The target is BrxF, a P-loop-containing protein of the BREX-3 system from Bacillaceae.

Target sequence: MSLRKQLETNIEAIKGQRYQFLLLSFQANIKSKITVALKEVGASTFNLNLLLANKLKELPISKRKRAVKDILREALNEVKDEVVYFERIEYLFDEELNQDPLKLFEYLSGNKVLLINWPGDVRVNGLSYGTPGHPEYYQVDGYQDHLVAL

Starting minibinder sequence: NSKEVLEEIRELLLYIIENPETATLETLFNEDFYKLQERAKKDKEVDYLFSKTAVVAYDVATAKTVEDKKIFVDVFVKPVLKLVDKKLKEAN

Structure prediction before any mutation:
């Protein structure tokens, strides 16, 4: 099955769910093929790290944590396309921002389908980012239906 | 040793801060980078600092404009340098 068809099938399936987001897991060697397939399904691509850098630059560190949610929702409200891809999300794990990325994606997924480049590890029954014991370490269970291994 | 690896991480971060226009995938993610990565794995705190360095380096390297590279430098690269410097002071 082509990458385009795999994305289309999963996008259609997630539209029937409460939270319309998918976590894409793939090896770096197919990144260019994934990029082509995302374009073919009509996804608008955002670098979330860059978006945050631009918006948070003007805020004192103490205000950045609370601003992330509104920054991202406002950015999504300006996008016309129905499918959005976040290609870089690593700053959501930064200890200064102290976000729960999966809950954030639940909140942000409303009228749009979100495709997210998952930068962490995928386990049989869970997801993680970073190394246990490190400040950025994040672990969550229960999102298997949102995971697309490509 | 861990101090030597931290000093090399610091030099990489300073290169990115001082030369954003030439911070590219080719200049940053080369054989020396991956050798440093393997050496960093021997100490968990050094490994953490290297992993943060890799994330910010990749964002700078792949940013489409020099202006975007400079934004990443100001907001995300410089704080990593501060963490590395703090760890180096503790090693003395």

All structures and binding outcomes here are computed, and experiments might show something different.

Does predicted binding rise after Val55Ile? The starting design is the template, meaning the best design so far. In its third helix, Val55 rests against the target's Glu90 and Tyr91 and hydrogen-bonds to Arg88 through its backbone. No, predicted binding stays about flat, so the template is kept. Ile55 retains only the Glu90 contact, and its extra carbon apparently finds nothing useful to fill.

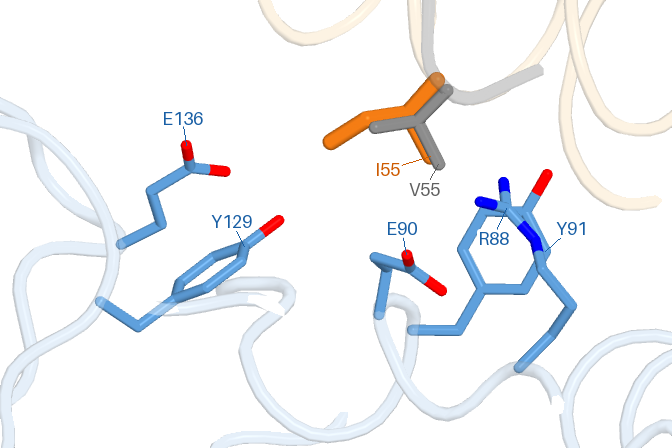
Val55Ile near the target's Arg88, Glu90 and Tyr91, with the old side chain gray, the new one orange and target residues blue. Here and below, any dashes link polar atoms that lie close in one sampled model; the discussion ignores those that don't recur across predictions.

What, is the predicted effect of Tyr58Glu, where the binder's third-helix tyrosine hydrogen-bonds to the target's Lys31 and leans on Arg88? Positive, and the variant becomes the template. Glu58 gives up Lys31 but stays against Arg88 and forms a salt bridge with it. That charge pairing may explain the gain, which comes even though the binder's Asp59 now sits near the target's similarly charged Glu90.

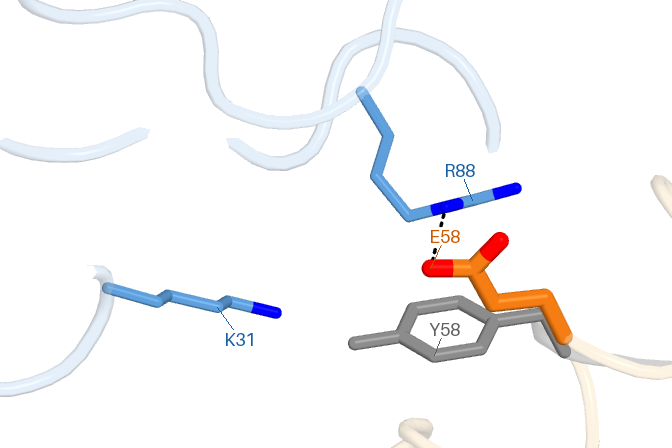
Tyr58Glu with the target's Lys31 and Arg88.

Is Phe72Leu worth pursuing for binding, given that this phenylalanine in the binder's fourth helix lies against the target's Asn49 and Leu50? No, it is predicted to bind worse and is dropped. Leu72 touches Leu50 but no longer reaches Asn49. Leucine is still hydrophobic, so the likely shortfall is in size and shape: the broad ring covers more of this target helix.

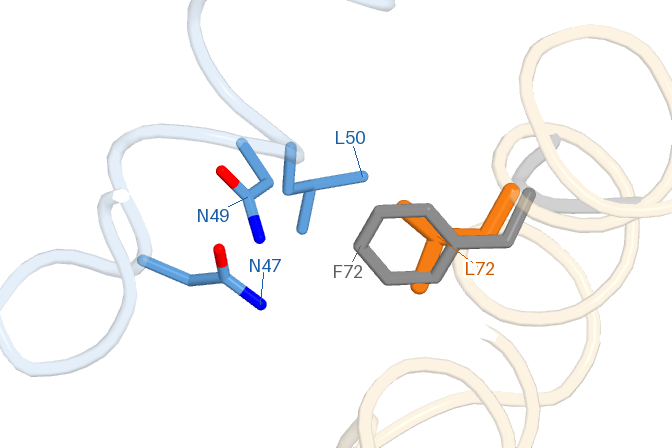
Phe72Leu beside the target's Asn49 and Leu50.

What does Asp59Ser do to binding? The binder's Asp59, in the third helix, touches and hydrogen-bonds to the target's Asn49 and forms a salt bridge with Arg88, close to Glu90. The replacement severely impairs predicted binding and is discarded. Ser59 only grazes Asn49, and the backbone bond from the binder's Val55 to Arg88 disappears too. Short, uncharged serine escapes the repulsion from Glu90, but that seems a poor return for the lost polar links.

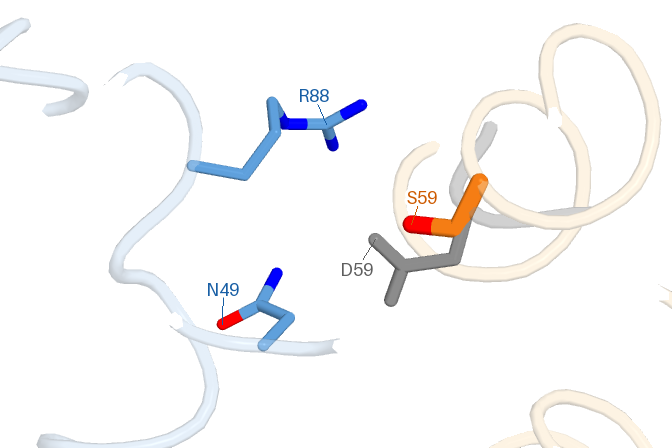
Asp59Ser with the target's Asn49 and Arg88.

Does Phe72Asp, which puts an acid in place of the binder's ring on the target's Asn49 and Leu50, represent an improvement? No, the prediction is a regression, and Phe72 stays. Asp72 hardly reaches Leu50, and the salt bridge from the binder's Lys52 to the target's Asp94 is among the contacts lost elsewhere. A small, charged group is probably a poor cover for a leucine surface, and like Leu72 it lacks the ring's reach.

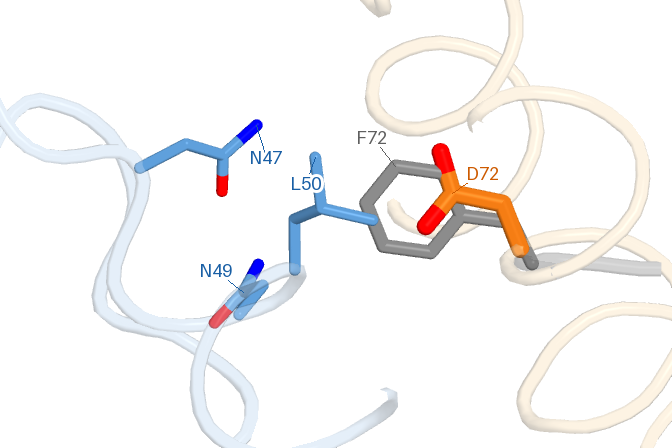
Phe72Asp beside the target's Asn49 and Leu50.

Does predicted binding rise after Asp59Trp, which replaces the binder's acid bonded to the target's Asn49 and Arg88? No, it falls steeply, and the template stands. Trp59 lies against Asn49, Glu90 and Tyr91, and the binder's Thr62 picks up a hydrogen bond to Arg88. However, the aspartate's hydrogen bond and salt bridge vanish, as do several contacts around the target's His134 loop. Added bulk apparently cannot substitute for well-placed charge.

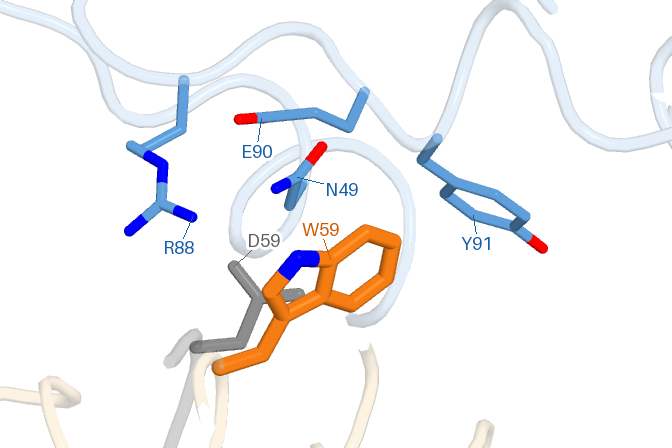
Asp59Trp among the target's Asn49, Arg88, Glu90 and Tyr91.

What is the predicted effect of Asp59Asn, which turns the binder's acid between the target's Asn49 and Arg88 into an amide? Negative, and strongly so, which leaves Asp59 in place. Asn59 hydrogen-bonds to both Asn49 and Arg88, but it cannot form a salt bridge, and the binder's Val55 again loses its backbone bond. Because asparagine is almost the same size and shape as aspartate, this step is good evidence that the negative charge itself matters.

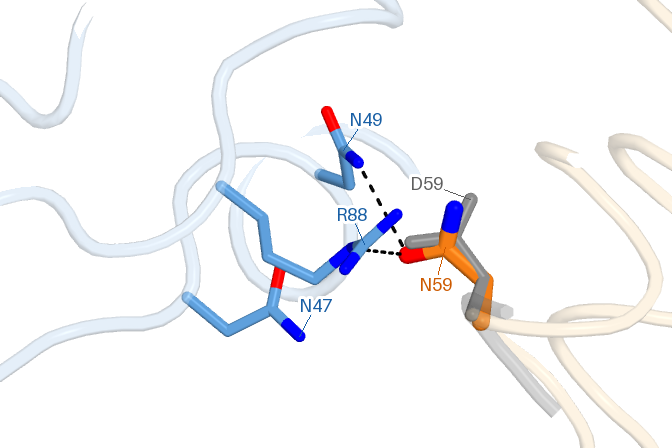
Asp59Asn with the target's Asn49 and Arg88.

Is Asp68Glu worth pursuing, at a position in the binder's fourth helix that touches the target's Leu50? Not for binding, which is predicted to be essentially unchanged, so the template keeps Asp68. Glu68 makes the same contact with Leu50. Neither acid has a charged partner here, so the extra length probably has little to offer.

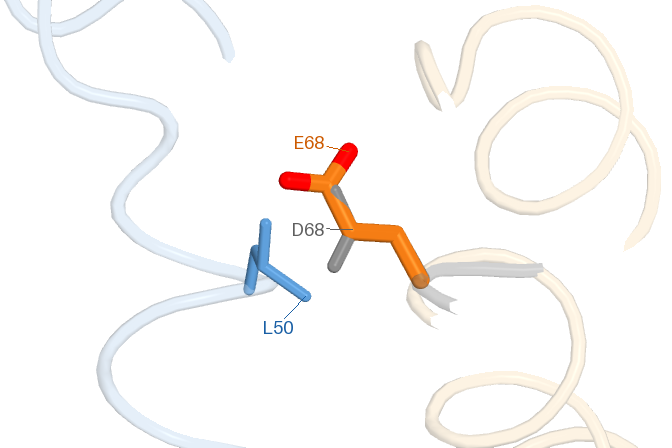
Asp68Glu next to the target's Leu50.

What does Lys52Tyr do to binding, when this lysine in the binder's third helix forms a salt bridge with the target's Asp94? It greatly impairs predicted binding and is not carried forward. Tyr52 still reaches Asp94, though with a neutral hydrogen bond, and the binder's Ile71 loses touch with the target's Asn54. This acidic loop residue seems to need a positive partner, although the stiff ring may also fit badly.

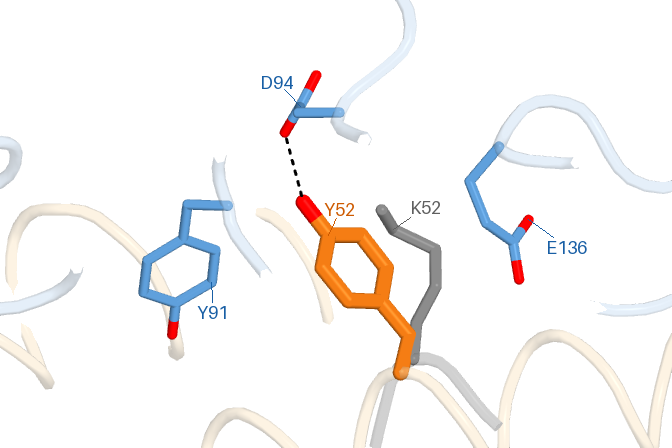
Lys52Tyr with the target's Tyr91, Asp94 and Glu136.

Is Lys44Val an improvement, at a third-helix position where the binder's lysine rests on the target's Gly133? No, predicted binding is neither better nor worse, and the template is retained. Val44 rests on Gly133 too. Elsewhere, the binder's Tyr48 and Lys52 gain polar links to the target's Glu136, while its Asp47 leaves His134. Lysine's length and charge appear dispensable here.

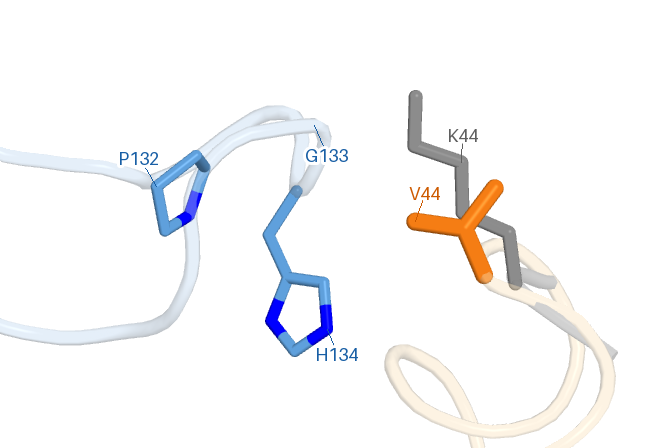
Lys44Val beside the target's Pro132, Gly133 and His134.

Does predicted binding rise after Lys44Gln, a polar replacement for the binder's lysine against the target's Gly133? No, it stays roughly level, and Lys44 remains. Gln44 merely brushes Pro132, Gly133 and His134. With lysine, valine and glutamine faring alike, this side chain probably contributes little.

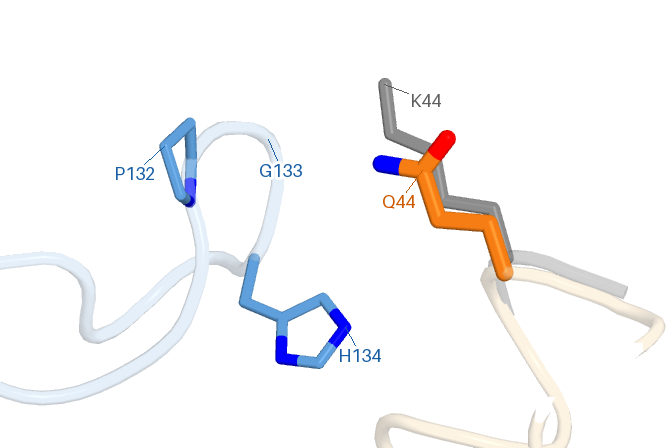
Lys44Gln beside the target's Pro132, Gly133 and His134.

What verdict describes the predicted effect of Phe76Arg, where the binder's fourth-helix ring contacts the target's Asn49, Ala53 and Tyr91? Positive, so Arg76 joins Glu58 in the template. The arginine leaves Asn49 and Ala53, stays against Tyr91 and forms a salt bridge with Asp94. The binder's Lys52 also gains a salt bridge to the target's Glu136, and its Val75 now touches Tyr91. Arginine likely suits the spot because its long chain can lie along the tyrosine while its charged tip reaches the acid.

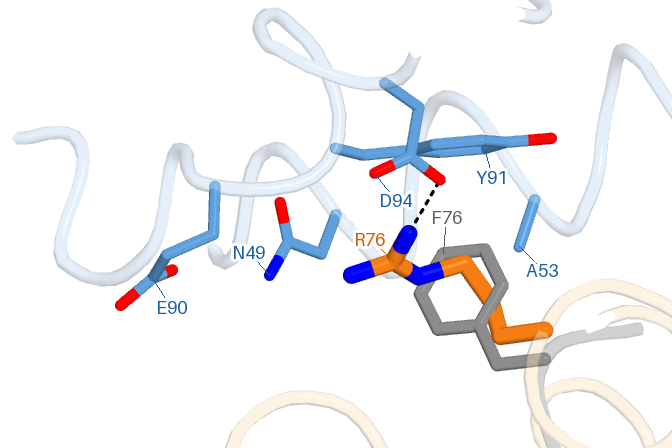
Phe76Arg with the target's Asn49, Ala53, Tyr91 and Asp94.

Is Glu58Tyr worth pursuing? It restores the binder's original residue in place of the glutamate that touches the target's Arg88 and forms a salt bridge with it. Not for binding, since the prediction hardly moves, and Glu58 is kept. Tyr58 leans on Arg88 without a salt bridge and does not recover its bond to Lys31. Glutamate's earlier advantage thus seems to depend on the rest of the design and fades with Arg76 present. The contacts do not show why.

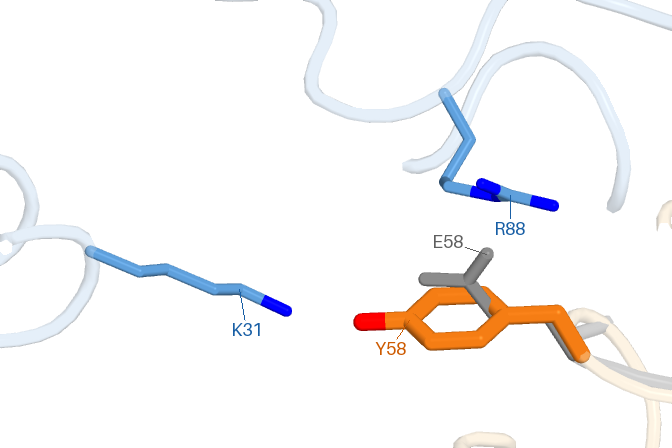
Glu58Tyr with the target's Lys31 and Arg88.

What does Val75Leu do to binding, where the valine in the binder's fourth helix touches the target's Ala53, Lys57 and Tyr91? It leaves predicted binding about unchanged, and the template keeps valine. Leu75 holds on to Ala53 and Lys57 but loses Tyr91, while the binder's Tyr48 slips off the target's Glu136. Either aliphatic side chain seems adequate for this patch.

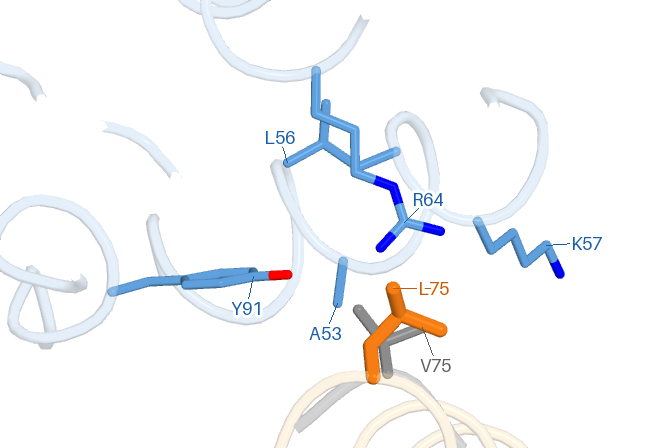
Val75Leu near the target's Ala53, Lys57 and Tyr91.

Does Asp59Tyr represent an improvement over the binder's aspartate, with its hydrogen bond to the target's Asn49 and its salt bridge to Arg88? No, it is a large predicted regression and is set aside. Tyr59 lies against Asn49 and hydrogen-bonds to the backbone of the target's Tyr91, but the salt bridge is gone. The binder's Val55 and Glu58 also lose contacts with Arg88. As with serine, tryptophan and asparagine, the missing negative charge is the likeliest cause.

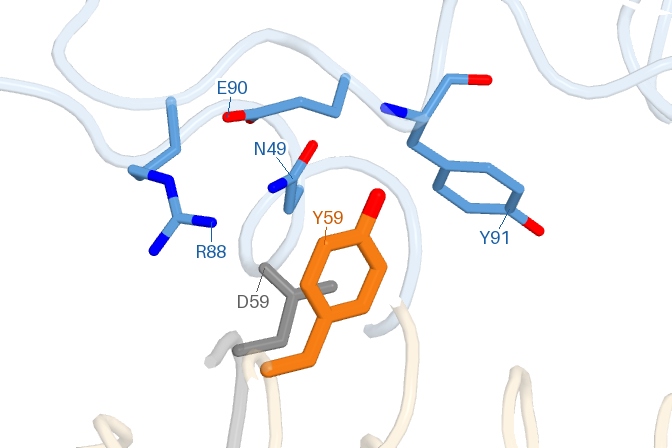
Asp59Tyr among the target's Asn49, Arg88, Glu90 and Tyr91.

The best design overall is Tyr58Glu/Phe76Arg. It is predicted to bind far better than the starting design, and its interface is modelled with confidence.

Final sequence: NSKEVLEEIRELLLYIIENPETATLETLFNEDFYKLQERAKKDKEVDYLFSKTAVVAEDVATAKTVEDKKIFVDVRVKPVLKLVDKKLKEAN

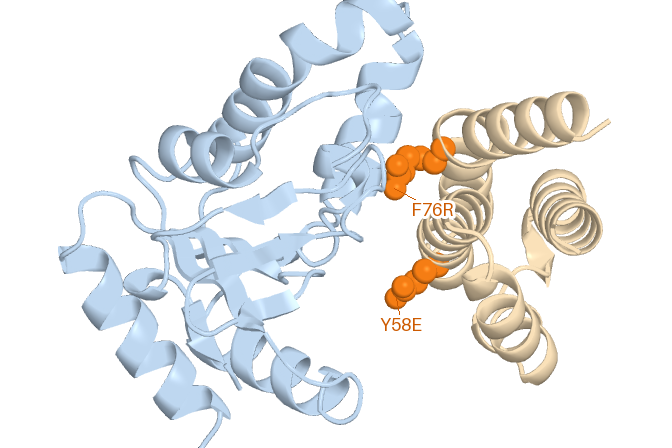
The whole final complex, with the target pale blue, the binder pale orange and the side chains of Tyr58Glu/Phe76Arg as orange spheres.

For this target, the predictions favor a binder whose third and fourth helices present matched charges beside a hydrophobic patch. Binder position 59 needs aspartate, which pairs with the target's Arg88 and hydrogen-bonds to Asn49. On the acidic side of the site, the predictions favor lysine at 52, facing the target's Asp94 and Glu136, and arginine at 76, lying along Tyr91 to reach Asp94. Position 72 does best with phenylalanine over the target's Asn49, Leu50 and Ala53.

Glutamate at binder position 58 offers another partner for Arg88, though tyrosine does about as well once Arg76 is present. The replacements tried at 44, 55, 68 and 75 make little predicted difference. The binder's Tyr48 and Ile71 also touch the target, but their importance is untested. The changes to avoid are shrinking the side chain at 72 and, above all, trading the charge at 59 or 52 for a neutral group, even one that still makes hydrogen bonds.